# Reading a minibinder interface, side chain by side chain

A phenylalanine sits in a loop of our target, with binder side chains gathered around it. The target is serine/threonine/tyrosine-interacting protein A isoform X1 from Hyalella azteca, possibly just one domain of it.

Here is its sequence: MVPEIEWRYNMRRHMQEVYPGLYLGPLSAVCEAKLPELETAGITHVLCVRSDVEASVMRPKFPQLFTYMEVEMTESTPLSSVLPQSLAFISSCREGEGRCLVQGFSGACRSAAIAVAFIMFDMHIPAVEAVQKVAAHRFCLTITPELLEQLRQYDAEVTSAQRARPMTPSDDDPPAKKARI

And here is our 66-residue starting minibinder: PKSMFKSLIKLLRALVKKKKNGSISKEEFRKGLKRFLKAFAKLIEKDDDDDEEAQDIALDIFDELQ

That phenylalanine is target Phe105, and binder helices 2 and 3 both meet it. Our structures are computed rather than measured, so take every binding effect as a prediction too. Each candidate is made from the best design so far, the parent, and its substitutions carry forward only if it improves on that parent.

## Along helix 2

We begin with Lys34Arg, at a helix 2 lysine that rests against target Val53. The prediction is affinity-neutral. Arginine only grazes the valine, and keeping a long, positive side chain probably changes little.

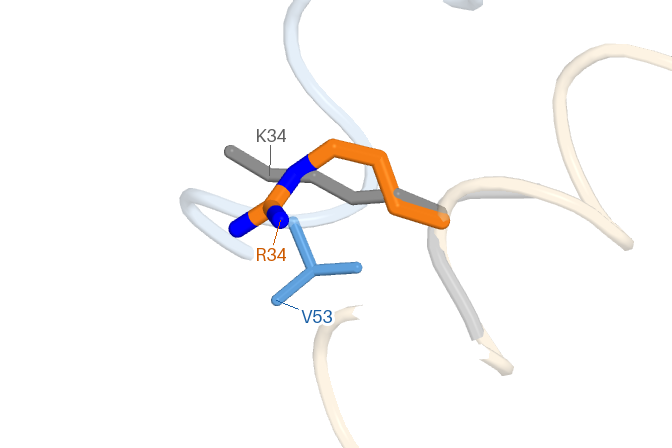
Lys34Arg beside target Val53, with the old side chain gray, the new one orange and the target blue. Only one of the repeated predictions is pictured each time, with dashes for its possible hydrogen bonds; the text counts only contacts that most of the models share.

Next is Glu45Val/Leu65Ile. Binder Glu45 touches target Cys31 and forms a salt bridge with target Lys61, while Leu65, on helix 3, brushes target Glu75. Against the parent, predicted binding is worse. Valine hardly reaches either partner, and isoleucine makes no lasting contact. The lost bridge is a plausible cause, though not an isolated one.

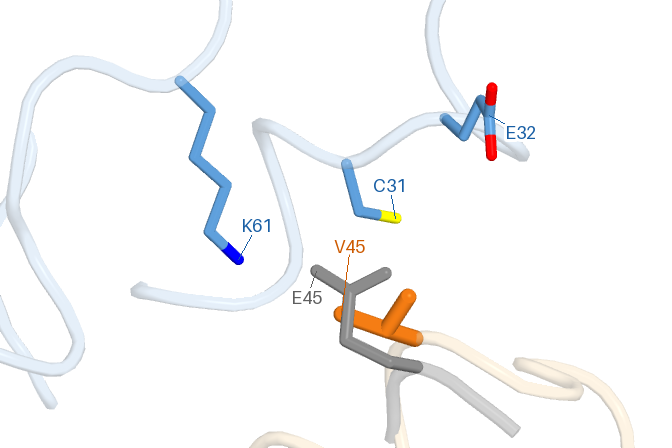
Glu45Val with target Cys31, Glu32 and Lys61.

Arg30Phe replaces a helix 2 arginine that bridges to target Asp52 and leans on target Val53. The computed binding call is a loss. The ring keeps the valine contact but cannot pair with aspartate, which suggests that the charge matters.

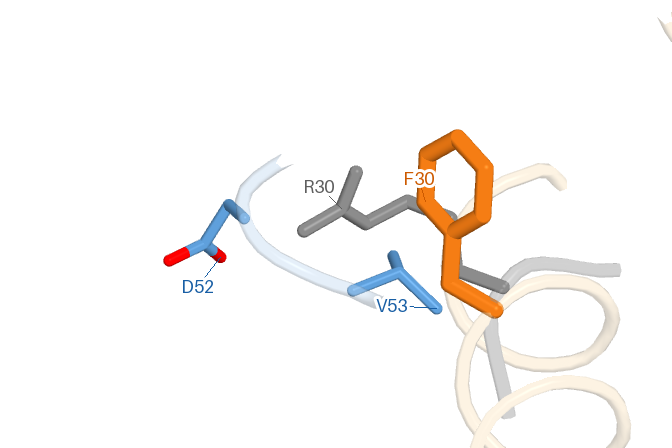
Arg30Phe with target Asp52 and Val53.

Glu45Asp shortens the acid that meets target Cys31 and Lys61. We get a prediction of reduced affinity. The salt bridge survives but the cysteine contact goes, so reach seems to count alongside charge.

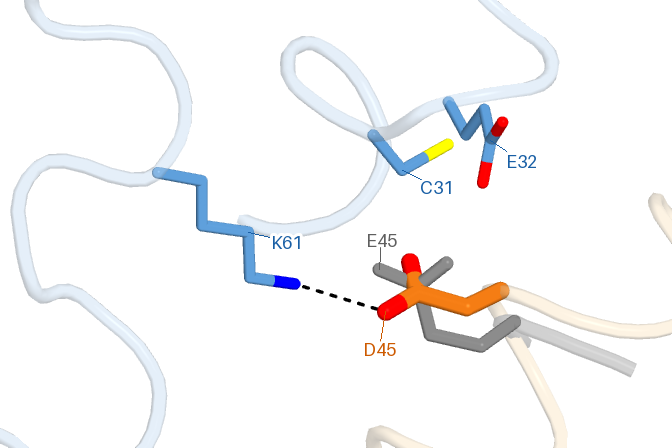
Glu45Asp with target Cys31, Glu32 and Lys61.

## Helix 3 and its neighbors

Lys19Ile/Asp63Pro changes a helix 1 lysine paired with target Glu75, and a helix 3 aspartate that hydrogen-bonds to target Ser106 and touches target Thr142. Modelled binding is judged worse than the parent's. Neither replacement holds a contact, and the binder shifts. Lost polar partners could explain this, as could proline's tendency to disrupt helices.

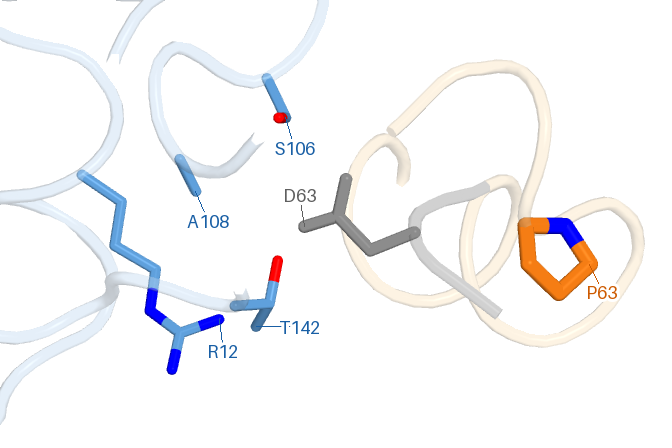
Asp63Pro with target Arg12, Ser106, Ala108 and Thr142.

Arg30Asn/Phe62Leu alters the partner of target Asp52, along with a helix 3 ring lying against target Phe105. The predicted call is a loss. Leucine still meets that phenylalanine, but asparagine makes no salt bridge, echoing the likely trouble with Arg30Phe.

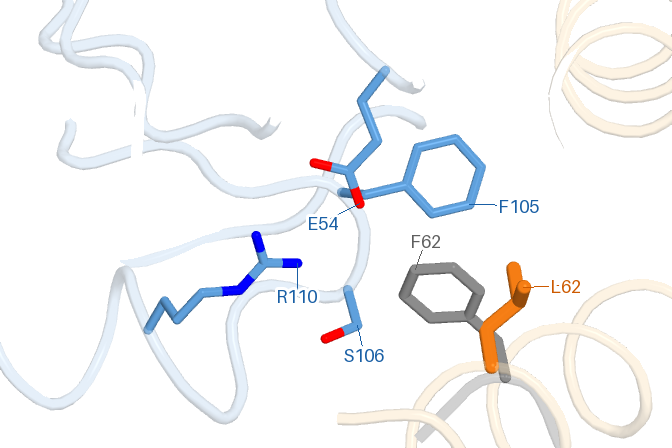
Phe62Leu with target Glu54, Phe105, Ser106 and Arg110.

Now take Asp56Arg/Leu65Arg. Binder Asp56 sits among target Tyr9, Arg12 and Arg13, bridging to the last, and Leu65 skims target Glu75. Predicted affinity drops sharply. The binder shifts, its Arg65 finds no steady partner, and its Arg56 keeps the tyrosine but lies near target Arg12. Repulsion probably contributes.

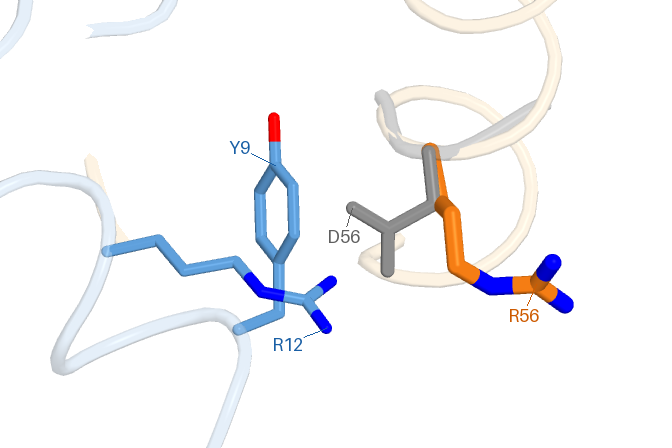
Asp56Arg with target Tyr9 and Arg12, the old binder laid onto the new pose.

Asp48Ile/Asp56Glu changes a binder loop residue with no steady contact and lengthens the acid paired with target Arg13. This candidate is expected to bind worse than the parent. Isoleucine stays unengaged, and glutamate trades target Arg13 for a bridge to target Arg12. Negative charge alone may not be enough.

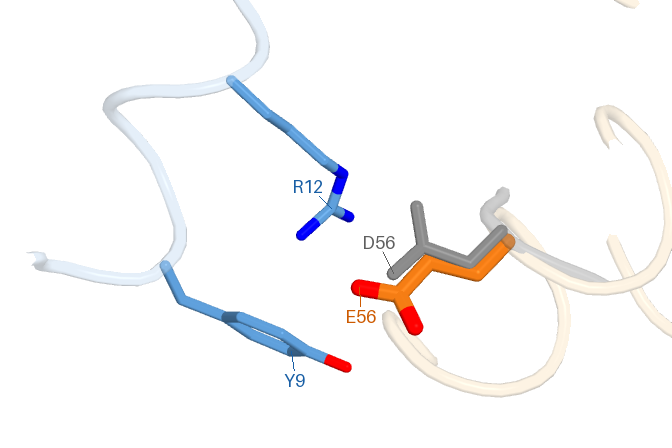
Asp56Glu with target Tyr9 and Arg12, the old binder superimposed on the new pose.

In Leu33Val/Gln55Phe, the original helix 2 leucine touches target Val53, and the helix 3 glutamine touches target Arg13. The computed call is a loss. Both replacements keep those partners, so local contacts offer little explanation, although contacts with target Cys31 and Thr142 disappear elsewhere.

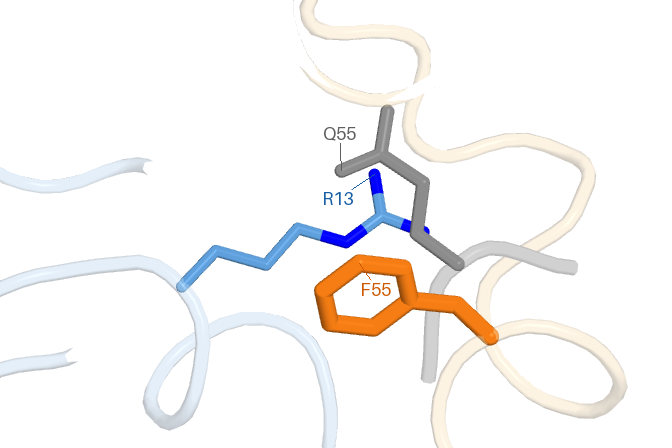
Gln55Phe with target Arg13.

## The hydrophobic center and its rim

Phe40Asn/Phe62Arg replaces two rings, on helices 2 and 3, that press against target Phe105. The prediction is strongly affinity-reducing. Asparagine loses contact, arginine bridges to target Glu54 but approaches positive target Arg110, and the binder moves. A new salt bridge apparently cannot repay the lost hydrophobic packing.

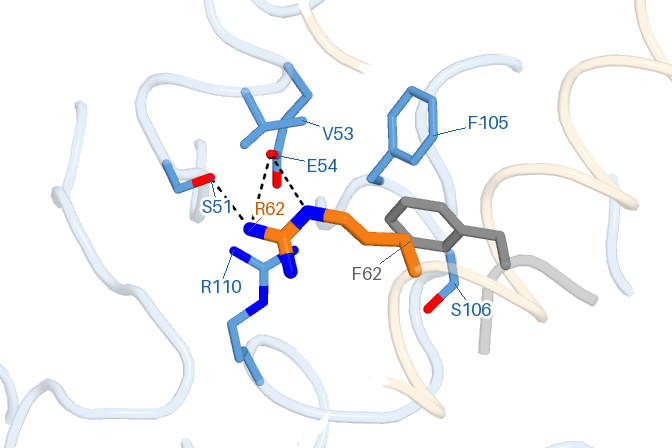
Phe62Arg with target Ser51, Val53, Glu54, Phe105, Ser106 and Arg110.

Leu33Val/Ala41Asp changes helix 2 residues that touch target Val53 and Val57, respectively. Compared with the parent, computed binding is worse. Both contacts persist, and aspartate adds a bridge to target Lys61. Placing a charge against valine may be costly, but Leu33Val now appears in two losses and could share the blame.

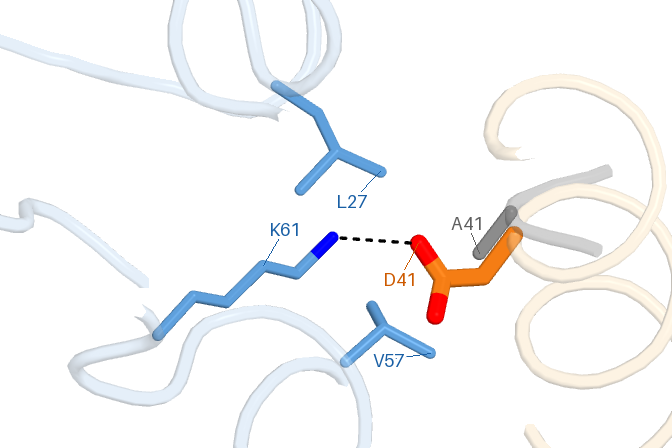
Ala41Asp with target Leu27, Val57 and Lys61.

Phe36Met/Glu45Arg, also on helix 2, alters a ring touching target Phe105 and the acid beside target Cys31 and Lys61. The modelled binding call is a loss. Methionine makes no lasting contact, and arginine puts its positive charge near the lysine. Either could hurt.

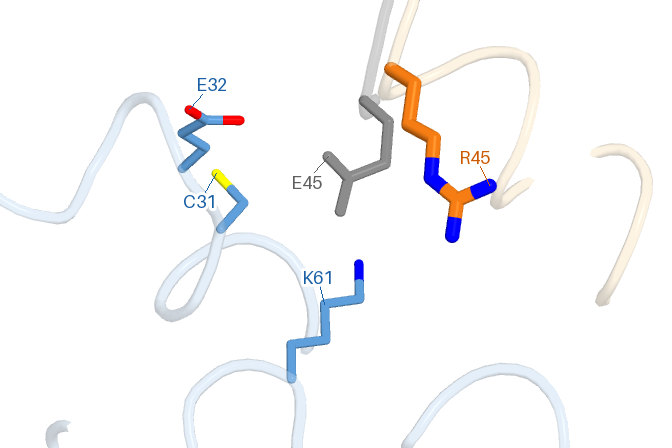
Glu45Arg with target Cys31, Glu32 and Lys61.

Lys34Val/Lys38Ile replaces two helix 2 lysines, one against target Val53 and one just reaching target Val57. Affinity is predicted to fall. Both new side chains only skim the surface, the binder shifts, and its Asp56 bridge moves from target Arg13 to Arg12. Two beta-branched residues may unsettle this stretch of helix.

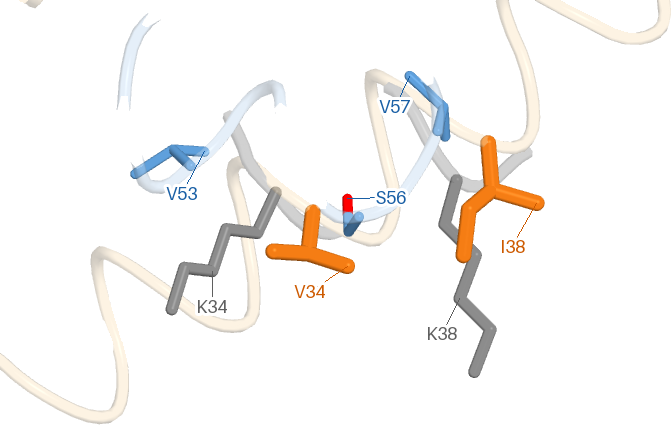
Lys34Val/Lys38Ile with target Val53, Ser56 and Val57.

Leu37Val trims a helix 2 residue nestled among target Val53, Glu54, Val57 and Phe105. Its predicted binding is judged better, and it becomes the parent. Valine keeps all four partners. Binder Phe62 gains target Val53 and Glu54, and binder Gln66 hydrogen-bonds to target Ser51, while some other contacts lapse. The smaller side chain may let its neighbors settle closer.

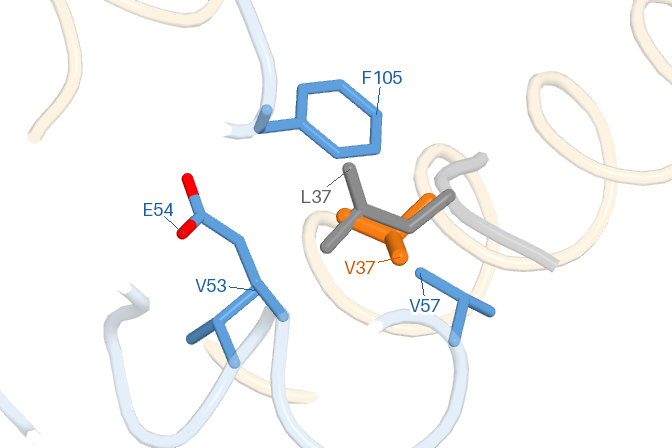
Leu37Val with target Val53, Glu54, Val57 and Phe105.

## From the target's arginine pair to Ser106

With Val37 in place, we consider Lys34Arg/Glu52Leu. The lysine touches target Val53, and the helix 3 glutamate bridges to target Arg13. The predicted call is no change. Arginine keeps the valine contact, and leucine lies against target Arg13, so packing may be enough at binder position 52.

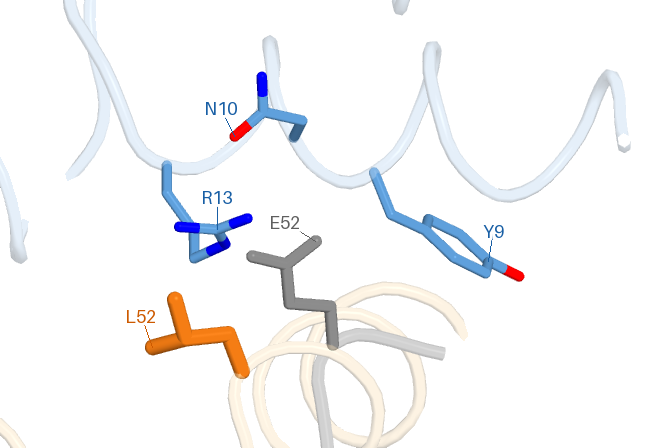
Glu52Leu with target Tyr9, Asn10 and Arg13.

Lys34Arg/Gln55Arg pairs that same substitution beside target Val53 with one at a glutamine that now hydrogen-bonds to target Arg13. The computed result is affinity-neutral. Binder Arg34 gains a bridge to target Asp52, while Arg55 loses the hydrogen bond and lies against a like charge. The effects may cancel.

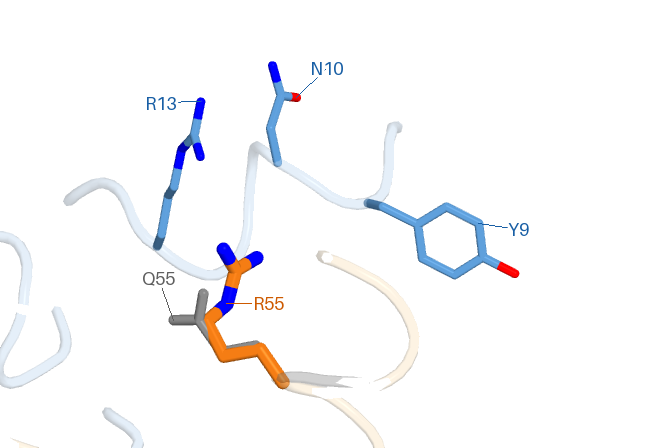
Gln55Arg with target Tyr9, Asn10 and Arg13.

Glu52Gly/Leu59Phe changes the glutamate paired with target Arg13 and a helix 3 leucine touching target Phe105 and Ser106. Set against the parent, modelled binding is worse. Glycine makes only a backbone hydrogen bond to the arginine. Phenylalanine adds target Pro26, but some contacts gained with Val37 vanish. Crowding or a more flexible helix could be responsible.

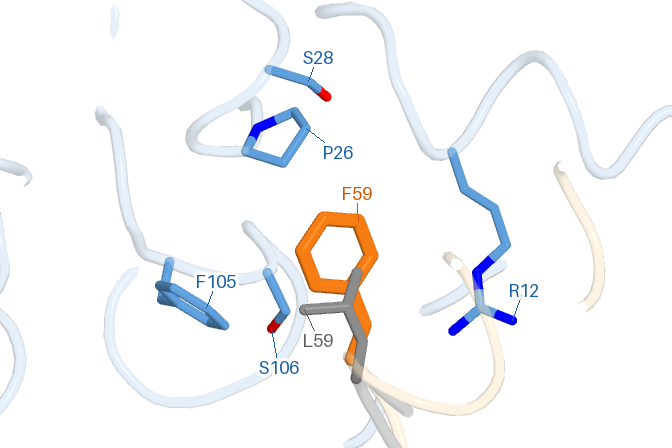
Leu59Phe with target Arg12, Pro26, Ser28, Phe105 and Ser106.

Lys34Arg/Leu59Val changes the lysine on target Val53 and the leucine on target Phe105 and Ser106. The predicted binding call is a gain, and both substitutions carry forward. Arginine adds a bridge to target Asp52, valine keeps only the serine, and binder Ile44 picks up target Cys31. Earlier ties with Lys34Arg hint that the smaller residue helps, but no candidate tests it alone.

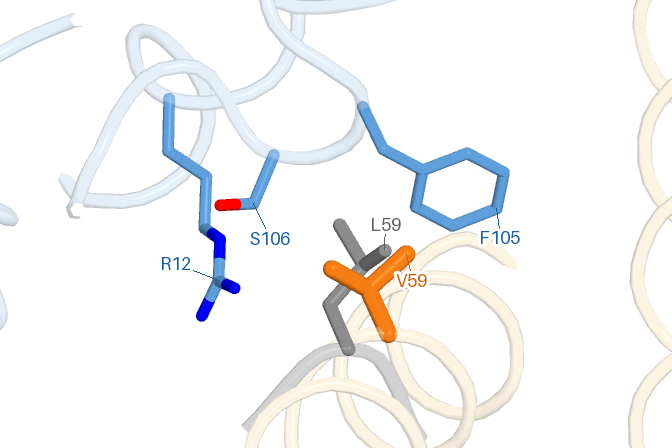
Leu59Val with target Arg12, Phe105 and Ser106.

## The whole interface

The best design overall is Lys34Arg/Leu37Val/Leu59Val, with a confidently modelled interface and predicted binding far better than the start's.

Here is its sequence: PKSMFKSLIKLLRALVKKKKNGSISKEEFRKGLRRFVKAFAKLIEKDDDDDEEAQDIAVDIFDELQ

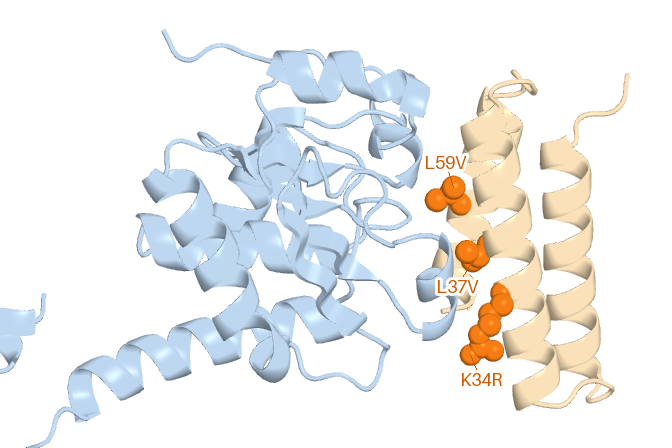
The final complex, target pale blue and binder pale orange, with the Lys34Arg/Leu37Val/Leu59Val side chains as orange spheres.

So what does this target want? The predictions favor a hydrophobic center, with binder phenylalanines 36, 40 and 62 around target Phe105, supported by binder Leu33, Ala41 and Ile44. They favor compact valine at position 37 and, at least alongside Arg34, at 59.

Around that center, they favor complementary charges: binder arginines 30 and 34 for target Asp52, binder Glu45 for target Lys61, and binder Asp56 for target Arg12 and Arg13. Binder Asp60 and Asp63 add polar contacts, while position 52 appears to tolerate leucine.

Although many substitutions come in pairs, the predictions argue against removing the central rings, reversing or resizing the acids at 45 and 56, adding bulk at 59, or putting proline or glycine into helix 3.